Designing a minibinder against a Pseudomonas DUF3757 domain-containing protein

The binder covers a stretch of beta strands and surrounding loops on a DUF3757 domain-containing protein from Pseudomonas. This surface offers an aromatic patch bordered by charged and polar side chains.

Target: MRSTITASLLITLMTIGNAYAASSACPAVSDIIQVKDEQEGGYEYFAPGPDKRVWVGSNPYAEEHHIETFEFTGGLYRDISSEGNKFVVSCDYEGEEFLAFTRLTLYSFNDWKPATHTLWKREVNKQALLNNKNAQHVETCTSKDQEKCVFEYSSLSAAPSKK

Starting binder: DELKYRIRELIFYLTEFKRYGDDDSDSIFFDMEDFFFDFFEIFDELAEEEDEVDEEIIEVFRKIFPDVVEFFKKRR

The two are predicted to dock like this:
Amino acid sequence: MRSTITASLLITLMTIGNAYAASSACPAVSDIIQVKDEQEGGYEYFAPGPDKRVWVGSNPYAEEHHIETFEFTGGLYRDISSEGNKFVVSCDYEGEEFLAFTRLTLYSFNDWKPATHTLWKREVNKQALLNNKNAQHVETCTSKDQEKCVFEYSSLSAAPSKK
Amino acid sequence: DELKYRIRELIFYLTEFKRYGDDDSDSIFFDMEDFFFDFFEIFDELAEEEDEVDEEIIEVFRKIFPDVVEFFKKRR
């Protein structure tokens, strides 16, 4: 009787813990879709994200073939970025040519933290902090393997955007 | 390498501003000063070492220069 009750409590606690913390990683290159940007030139890049959200990036200098050599190169977390966007994760991809790159971004990762056994490092470099003046908490993850840059968060808020 | 990195960060800044809005005055104001310094630092490096700069980097800079000028015009 007591052993059964104890086991039930442990299962319940584990379930609550999983529901409270979600994890995600930057999208695989194979999930990236490009769309020609007729207005600004180059290409926009999209990938499916958590909670039916979408990773979005652009490169007005991109050419159609650039995506063919993309590799994931790292992630960036910022607790504040421009336009009041908060708790922002950006995913960087680079190809063989100089202008073959994009940054896929998704914001509103509440209670963001690095996952254990990852390469996330809190940024203390003065120059990098100057480039992100409105962010007090900046972390970077340098790897070609998205699994080395897994992160956790409690929820992903809807964040209406102007445009 | 350092110049290449700075040019890519400059492009990321320009595209982030265009996508996420045209008016966050505190954010835009703080970032514009850094944007000016990064742009001029890159330009000064290119001018100082023109004969030794990779032609690819020069060509990239020529592609982005009109957009930087237009960015400044929109901020005035």

Initially, the binder's first helix lies across target F101 and forms salt bridges with target E40, R78, E94 and R103. Its second helix reaches target K133, and its third covers target Y61, F98 and L99. All structures and binding outcomes here come from computation, not measurement. Each step makes replacements in the parent sequence, the best design so far. Residues are the binder's unless marked as the target's.

1. Scoring Y20F + E56K suggests poorer binding to the target. In the parent sequence, Y20 in helix 1 rests against target E83, N85 and Y107, while E56 in helix 3 hydrogen-bonds to the backbone of target F98. Losing the hydroxyl or reversing the charge could matter, but the variant cannot be placed reliably.

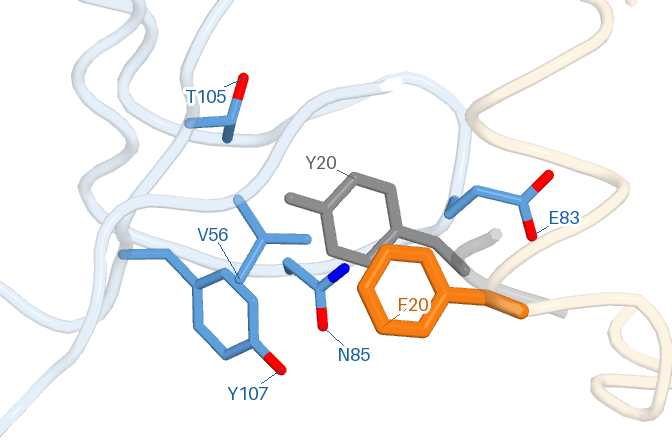
Y20F near target E83, N85 and Y107, with the old side chain gray, the new one orange and target residues blue. Here and below, any dashes link polar atoms that lie close in one sampled model; the text follows the consensus of the predictions, so the two can differ.

2. The short version for E16R + D67F: likely worse binding. E16 in helix 1 pairs with target R78, and D67 in helix 3 hydrogen-bonds to target Y61. The new binding arrangement is uncertain, but arginine would plausibly repel target R78, and phenylalanine cannot keep that hydrogen bond.

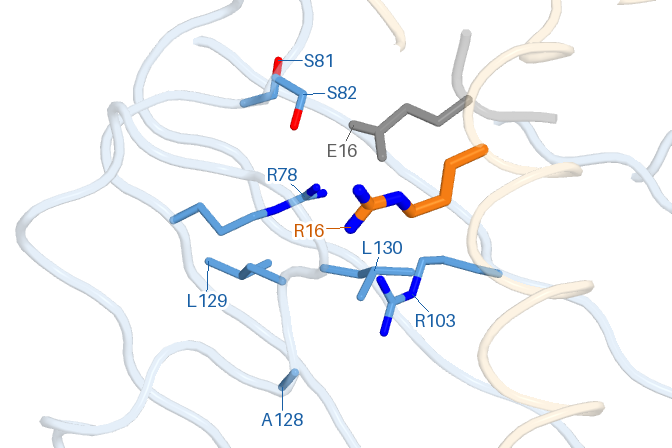
E16R near target R78, S81 and R103.

3. When D31E enters the parent sequence, predicted binding improves. D31 in helix 2 only grazes target K133. Glutamate, one carbon longer, lies against target N132 and K133 and hydrogen-bonds to the latter's backbone, so reach probably helps. The binder also shifts, with E16 trading target R78 for target S81. D31E is carried forward.

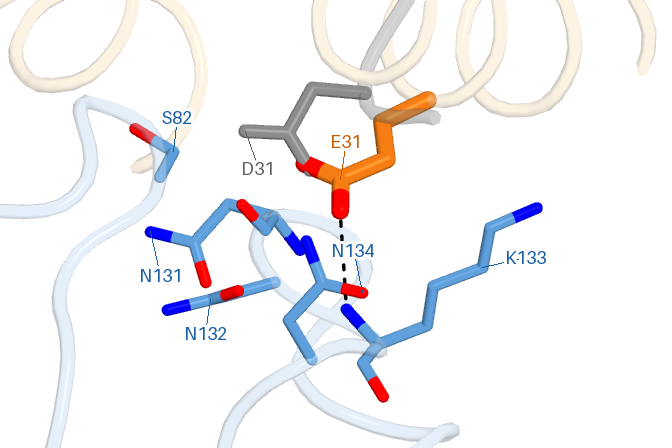
D31E near target N132 and K133.

4. Scoring R8K + S27E suggests weaker binding. R8 in helix 1 forms a salt bridge with target E94, leans on target F101 and hydrogen-bonds to the backbone of target F98. S27 in helix 2 just brushes target N134. With no dependable model of the variant, neither replacement can be singled out.

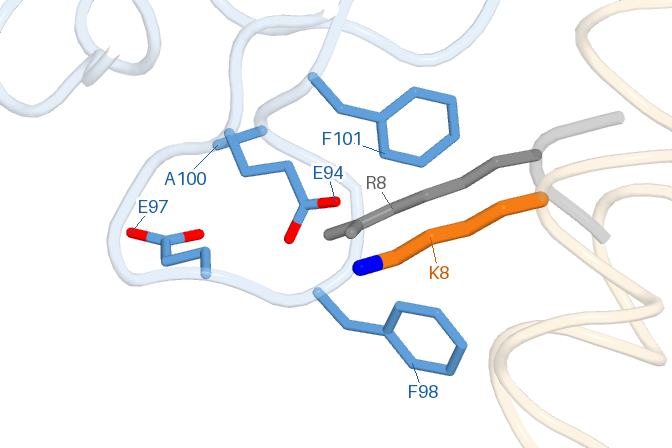
R8K near target E94, F98 and F101.

5. For Y13E + D22N, the likely result is worse binding. Y13 in helix 1 sits against target S82 and N131, while loop residue D22 hardly meets target E83. Glutamate removes an aromatic surface that this parent sequence may rely on, though the new contacts are unresolved.

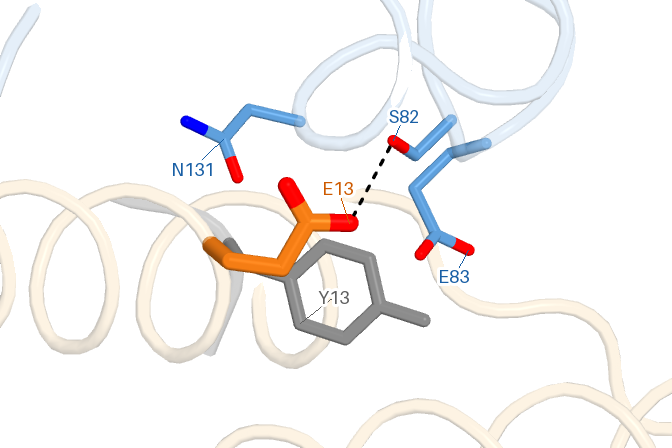
Y13E near target S82, E83 and N131.

6. With R8K + F17V introduced, modelled binding declines. K8 keeps target E94 and F101 as partners but loses the backbone hydrogen bond to target F98. Further along helix 1, the smaller V17 gives up the contact with target E83, and the binder shifts. This step cannot separate the two effects.

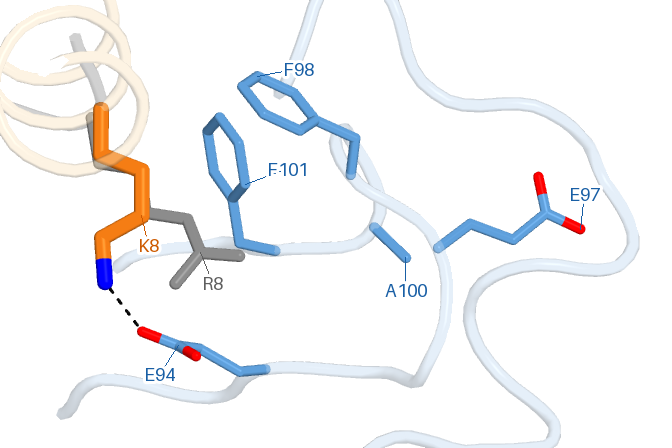
R8K beside target E94, F98 and F101.

7. Scoring G21A + S27E points to poorer binding. The backbone of loop residue G21 hydrogen-bonds to target K163, whereas neither A21 nor E27 holds a lasting contact. Glycine may allow a loop shape that alanine resists, although S27E, now in two unfavorable pairs, could also be responsible.

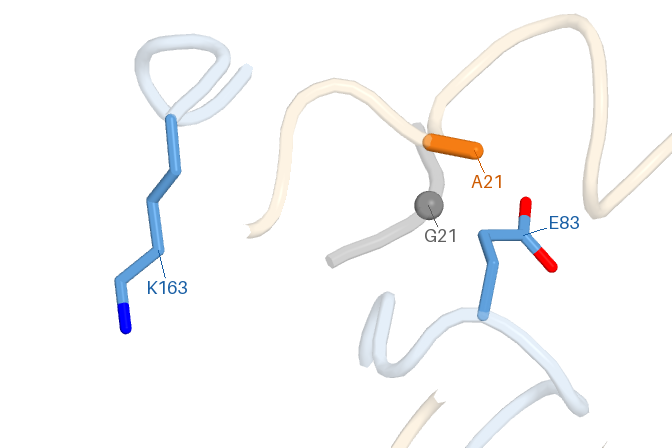
G21A near target E83 and K163.

8. The short version for R19Q + E31K: likely much worse binding. R19 in helix 1 forms a salt bridge with target E44 and hydrogen bonds with target S58 and K163, while E31 holds target K133. No trustworthy complex emerges, but glutamine lacks the charge for that bridge, and lysine may repel target K133.

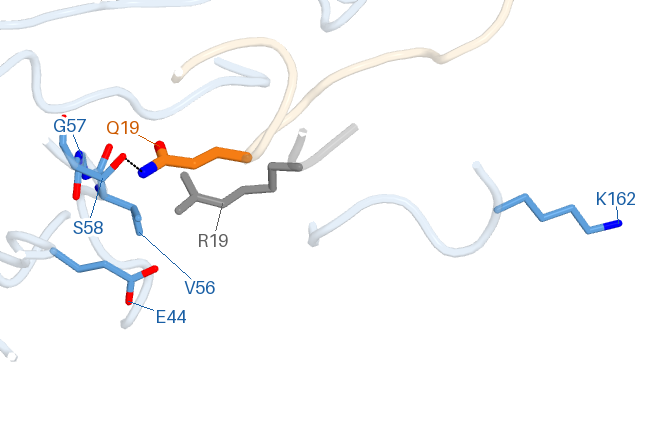
R19Q near target E44, V56 and S58.

9. When I11E + Y13W is introduced, predicted binding falls. I11 in helix 1 touches target Y61, and Y13 meets target S82 and N131. A charge beside the aromatic patch could be costly, as could a bulkier ring at position 13. The variant's placement is too uncertain to tell.

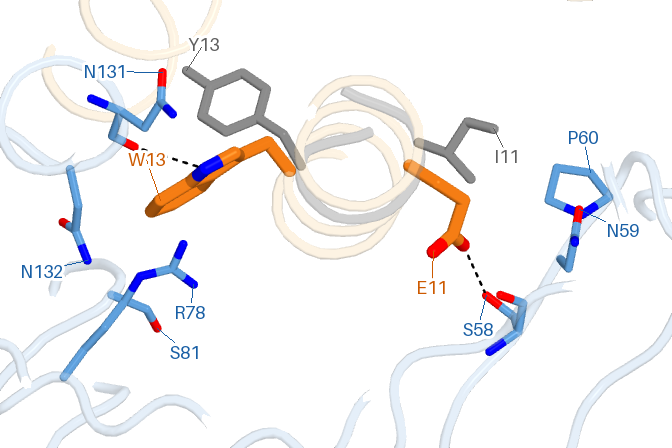
I11E + Y13W near target P60, S81 and N131.

10. Scoring E31W + I57V suggests better binding. Position 31 exchanges target N132 and K133 for target L130 and N131, with tryptophan packing against and hydrogen-bonding to both. In helix 3, the shorter V57 retains little contact with target F98, while F12 in helix 1 gains target F101 and T102. The broad indole ring plausibly helps, but its effect is not isolated. Both replacements are kept.

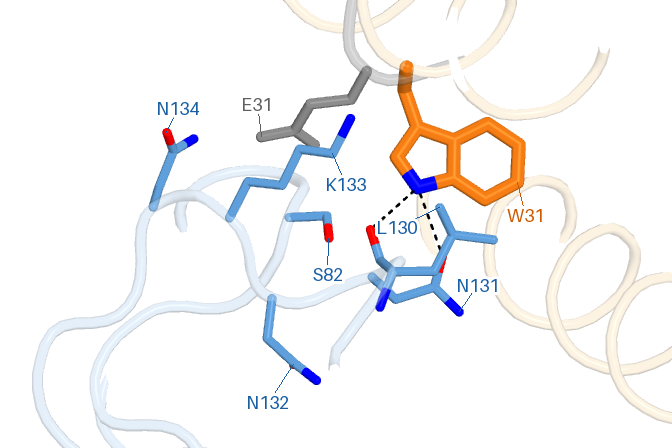
E31W near target L130, N131 and K133.

11. For R19I + D67P, expect far worse binding. R19 pairs with target E44 and lies on target V56, and D67 hydrogen-bonds to target Y61. The replacements remove both polar groups, and proline may also distort helix 3. These are inferences, since the variant has no reliable bound structure.

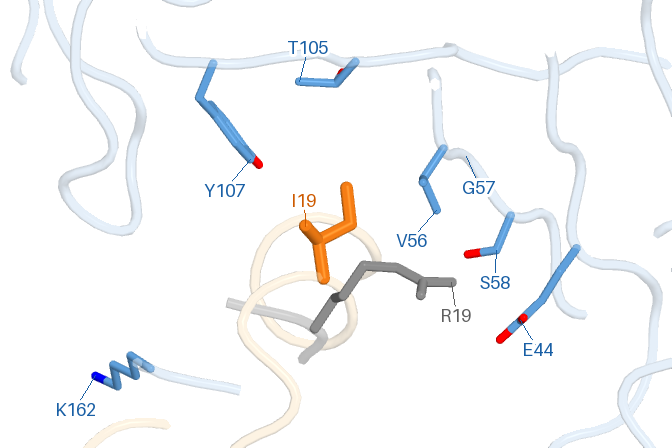
R19I near target E44 and V56.

12. When K18R + E56R enters the parent sequence, computed binding declines. In helix 1, R18 preserves the packing and salt bridge that K18 makes with target E40. R56, however, loses the contact of E56 with target F98. Position 56 is the likelier cause, since a positive charge there also accompanies the decline in step 1.

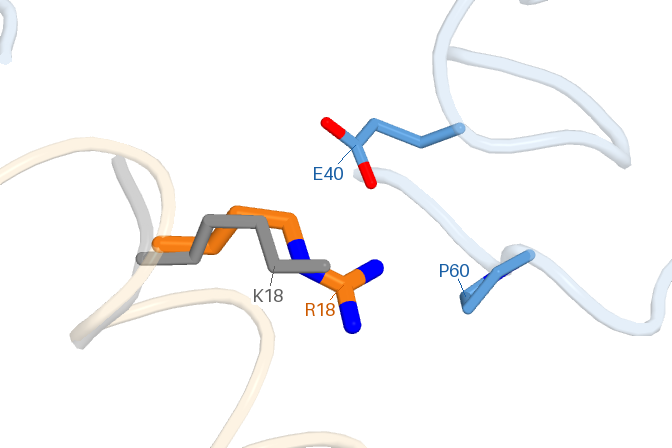
K18R near target E40 and P60.

13. Scoring Y13E + D22N on the present parent sequence suggests better binding. E13 gives up tyrosine's packing against target S82 and N131 and sits near the like-charged target E83. N22 skims target E83 and K163, where D22 has no stable contact. These contacts do not explain the gain. The same pair fares worse in step 5, before E31W + I57V, so its effect appears to depend on context. Both are carried forward.

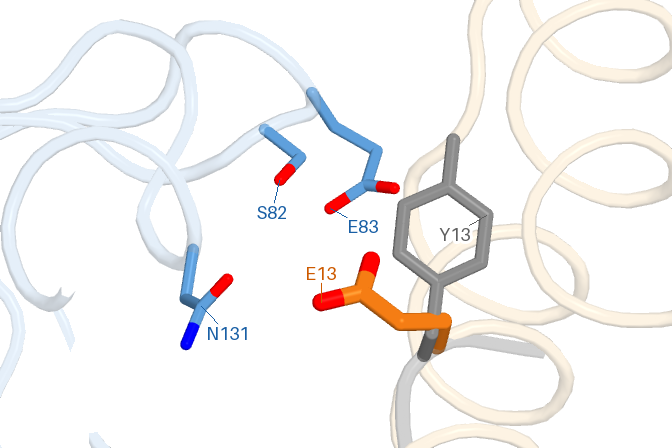
Y13E beside target S82, E83 and N131.

14. The short version for R8K alone: likely no change. Lysine keeps the salt bridge with target E94 and the packing on target F101 but lets go of target F98. A long, positive side chain seems sufficient here, which casts suspicion on the accompanying replacements in steps 4 and 6, although the parent sequence has since changed. R8 stays.

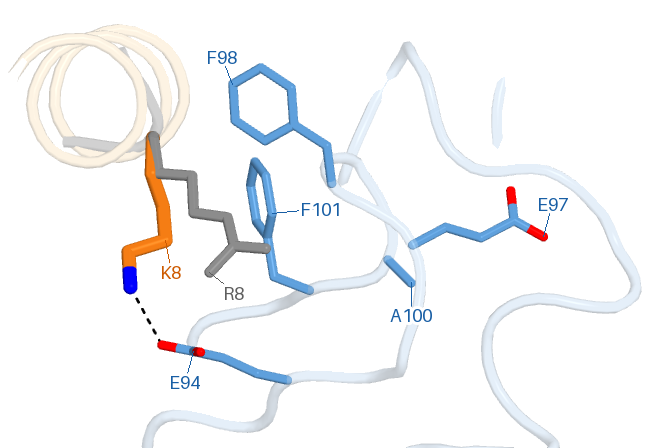
R8K with target E94, F98 and F101.

15. With E13T introduced, predicted binding declines. Threonine removes the like-charge pairing with target E83 and gains packing and a hydrogen bond with target N131. That looks favorable, so the contacts leave the outcome unexplained: a tidier local picture need not mean a better design. E13 stays.

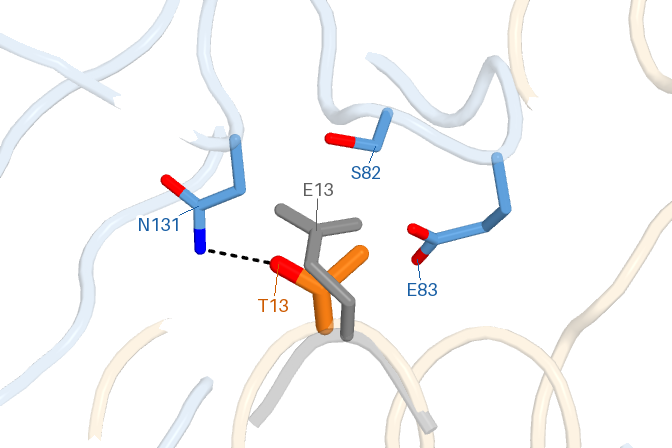
E13T near target S82, E83 and N131.

16. Scoring I64L + P66K suggests better binding. Both sit in helix 3, where L64 touches target Y61 less than I64 does, and position 66 has no steady contact before or after. Removing proline may regularize the helix, though the replacements are not tested separately. Elsewhere, E16 exchanges its salt bridge with target R78 for hydrogen bonds to target S81 and the backbone of target E83. Both replacements are kept.

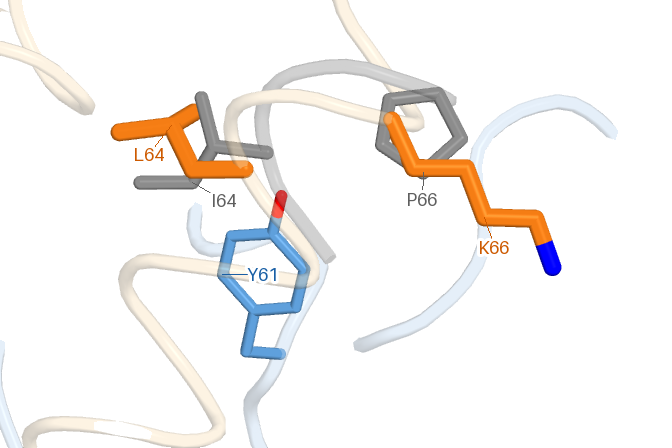
I64L + P66K with target Y61.

The best design overall comes from step 16 and is predicted to bind far better than the start. It carries Y13E + D22N + D31W + I57V + I64L + P66K.

Final binder: DELKYRIRELIFELTEFKRYGNDDSDSIFFWMEDFFFDFFEIFDELAEEEDEVDEEVIEVFRKLFKDVVEFFKKRR

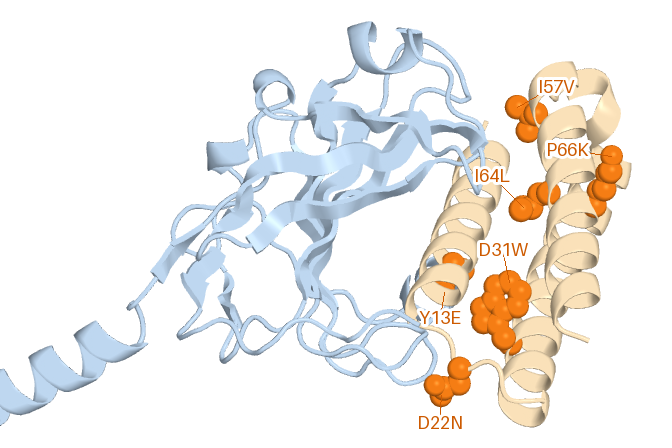
The final complex, with the target pale blue, the binder pale orange and side chains that differ from the start as orange spheres.

The predictions favor a binder whose first helix carries most of the interface. Hydrophobic I11 and F12 cover the area around target F101, and Y20 rests on target Y107. Positive side chains at positions 8, 18 and 19 meet target E94, E40 and E44, respectively. Acidic E9 pairs with target R103, while E16 hydrogen-bonds to target S81, N85 and Y107. Helix 3 supplies small hydrophobic side chains at positions 57 and 60 for target F98, and a hydrogen-bonding D67 for target Y61.

At the edges, the predicted preferences depend more on context. Glutamate outperforms threonine at position 13 and aspartate at position 31. Tryptophan at 31 is favored together with V57, although it is not among the final contacts. The changes to avoid, each seen only in a pair, are positive charge at 16, 31 or 56, a charge at 11, and loss of the polar side chains at 19 and 67.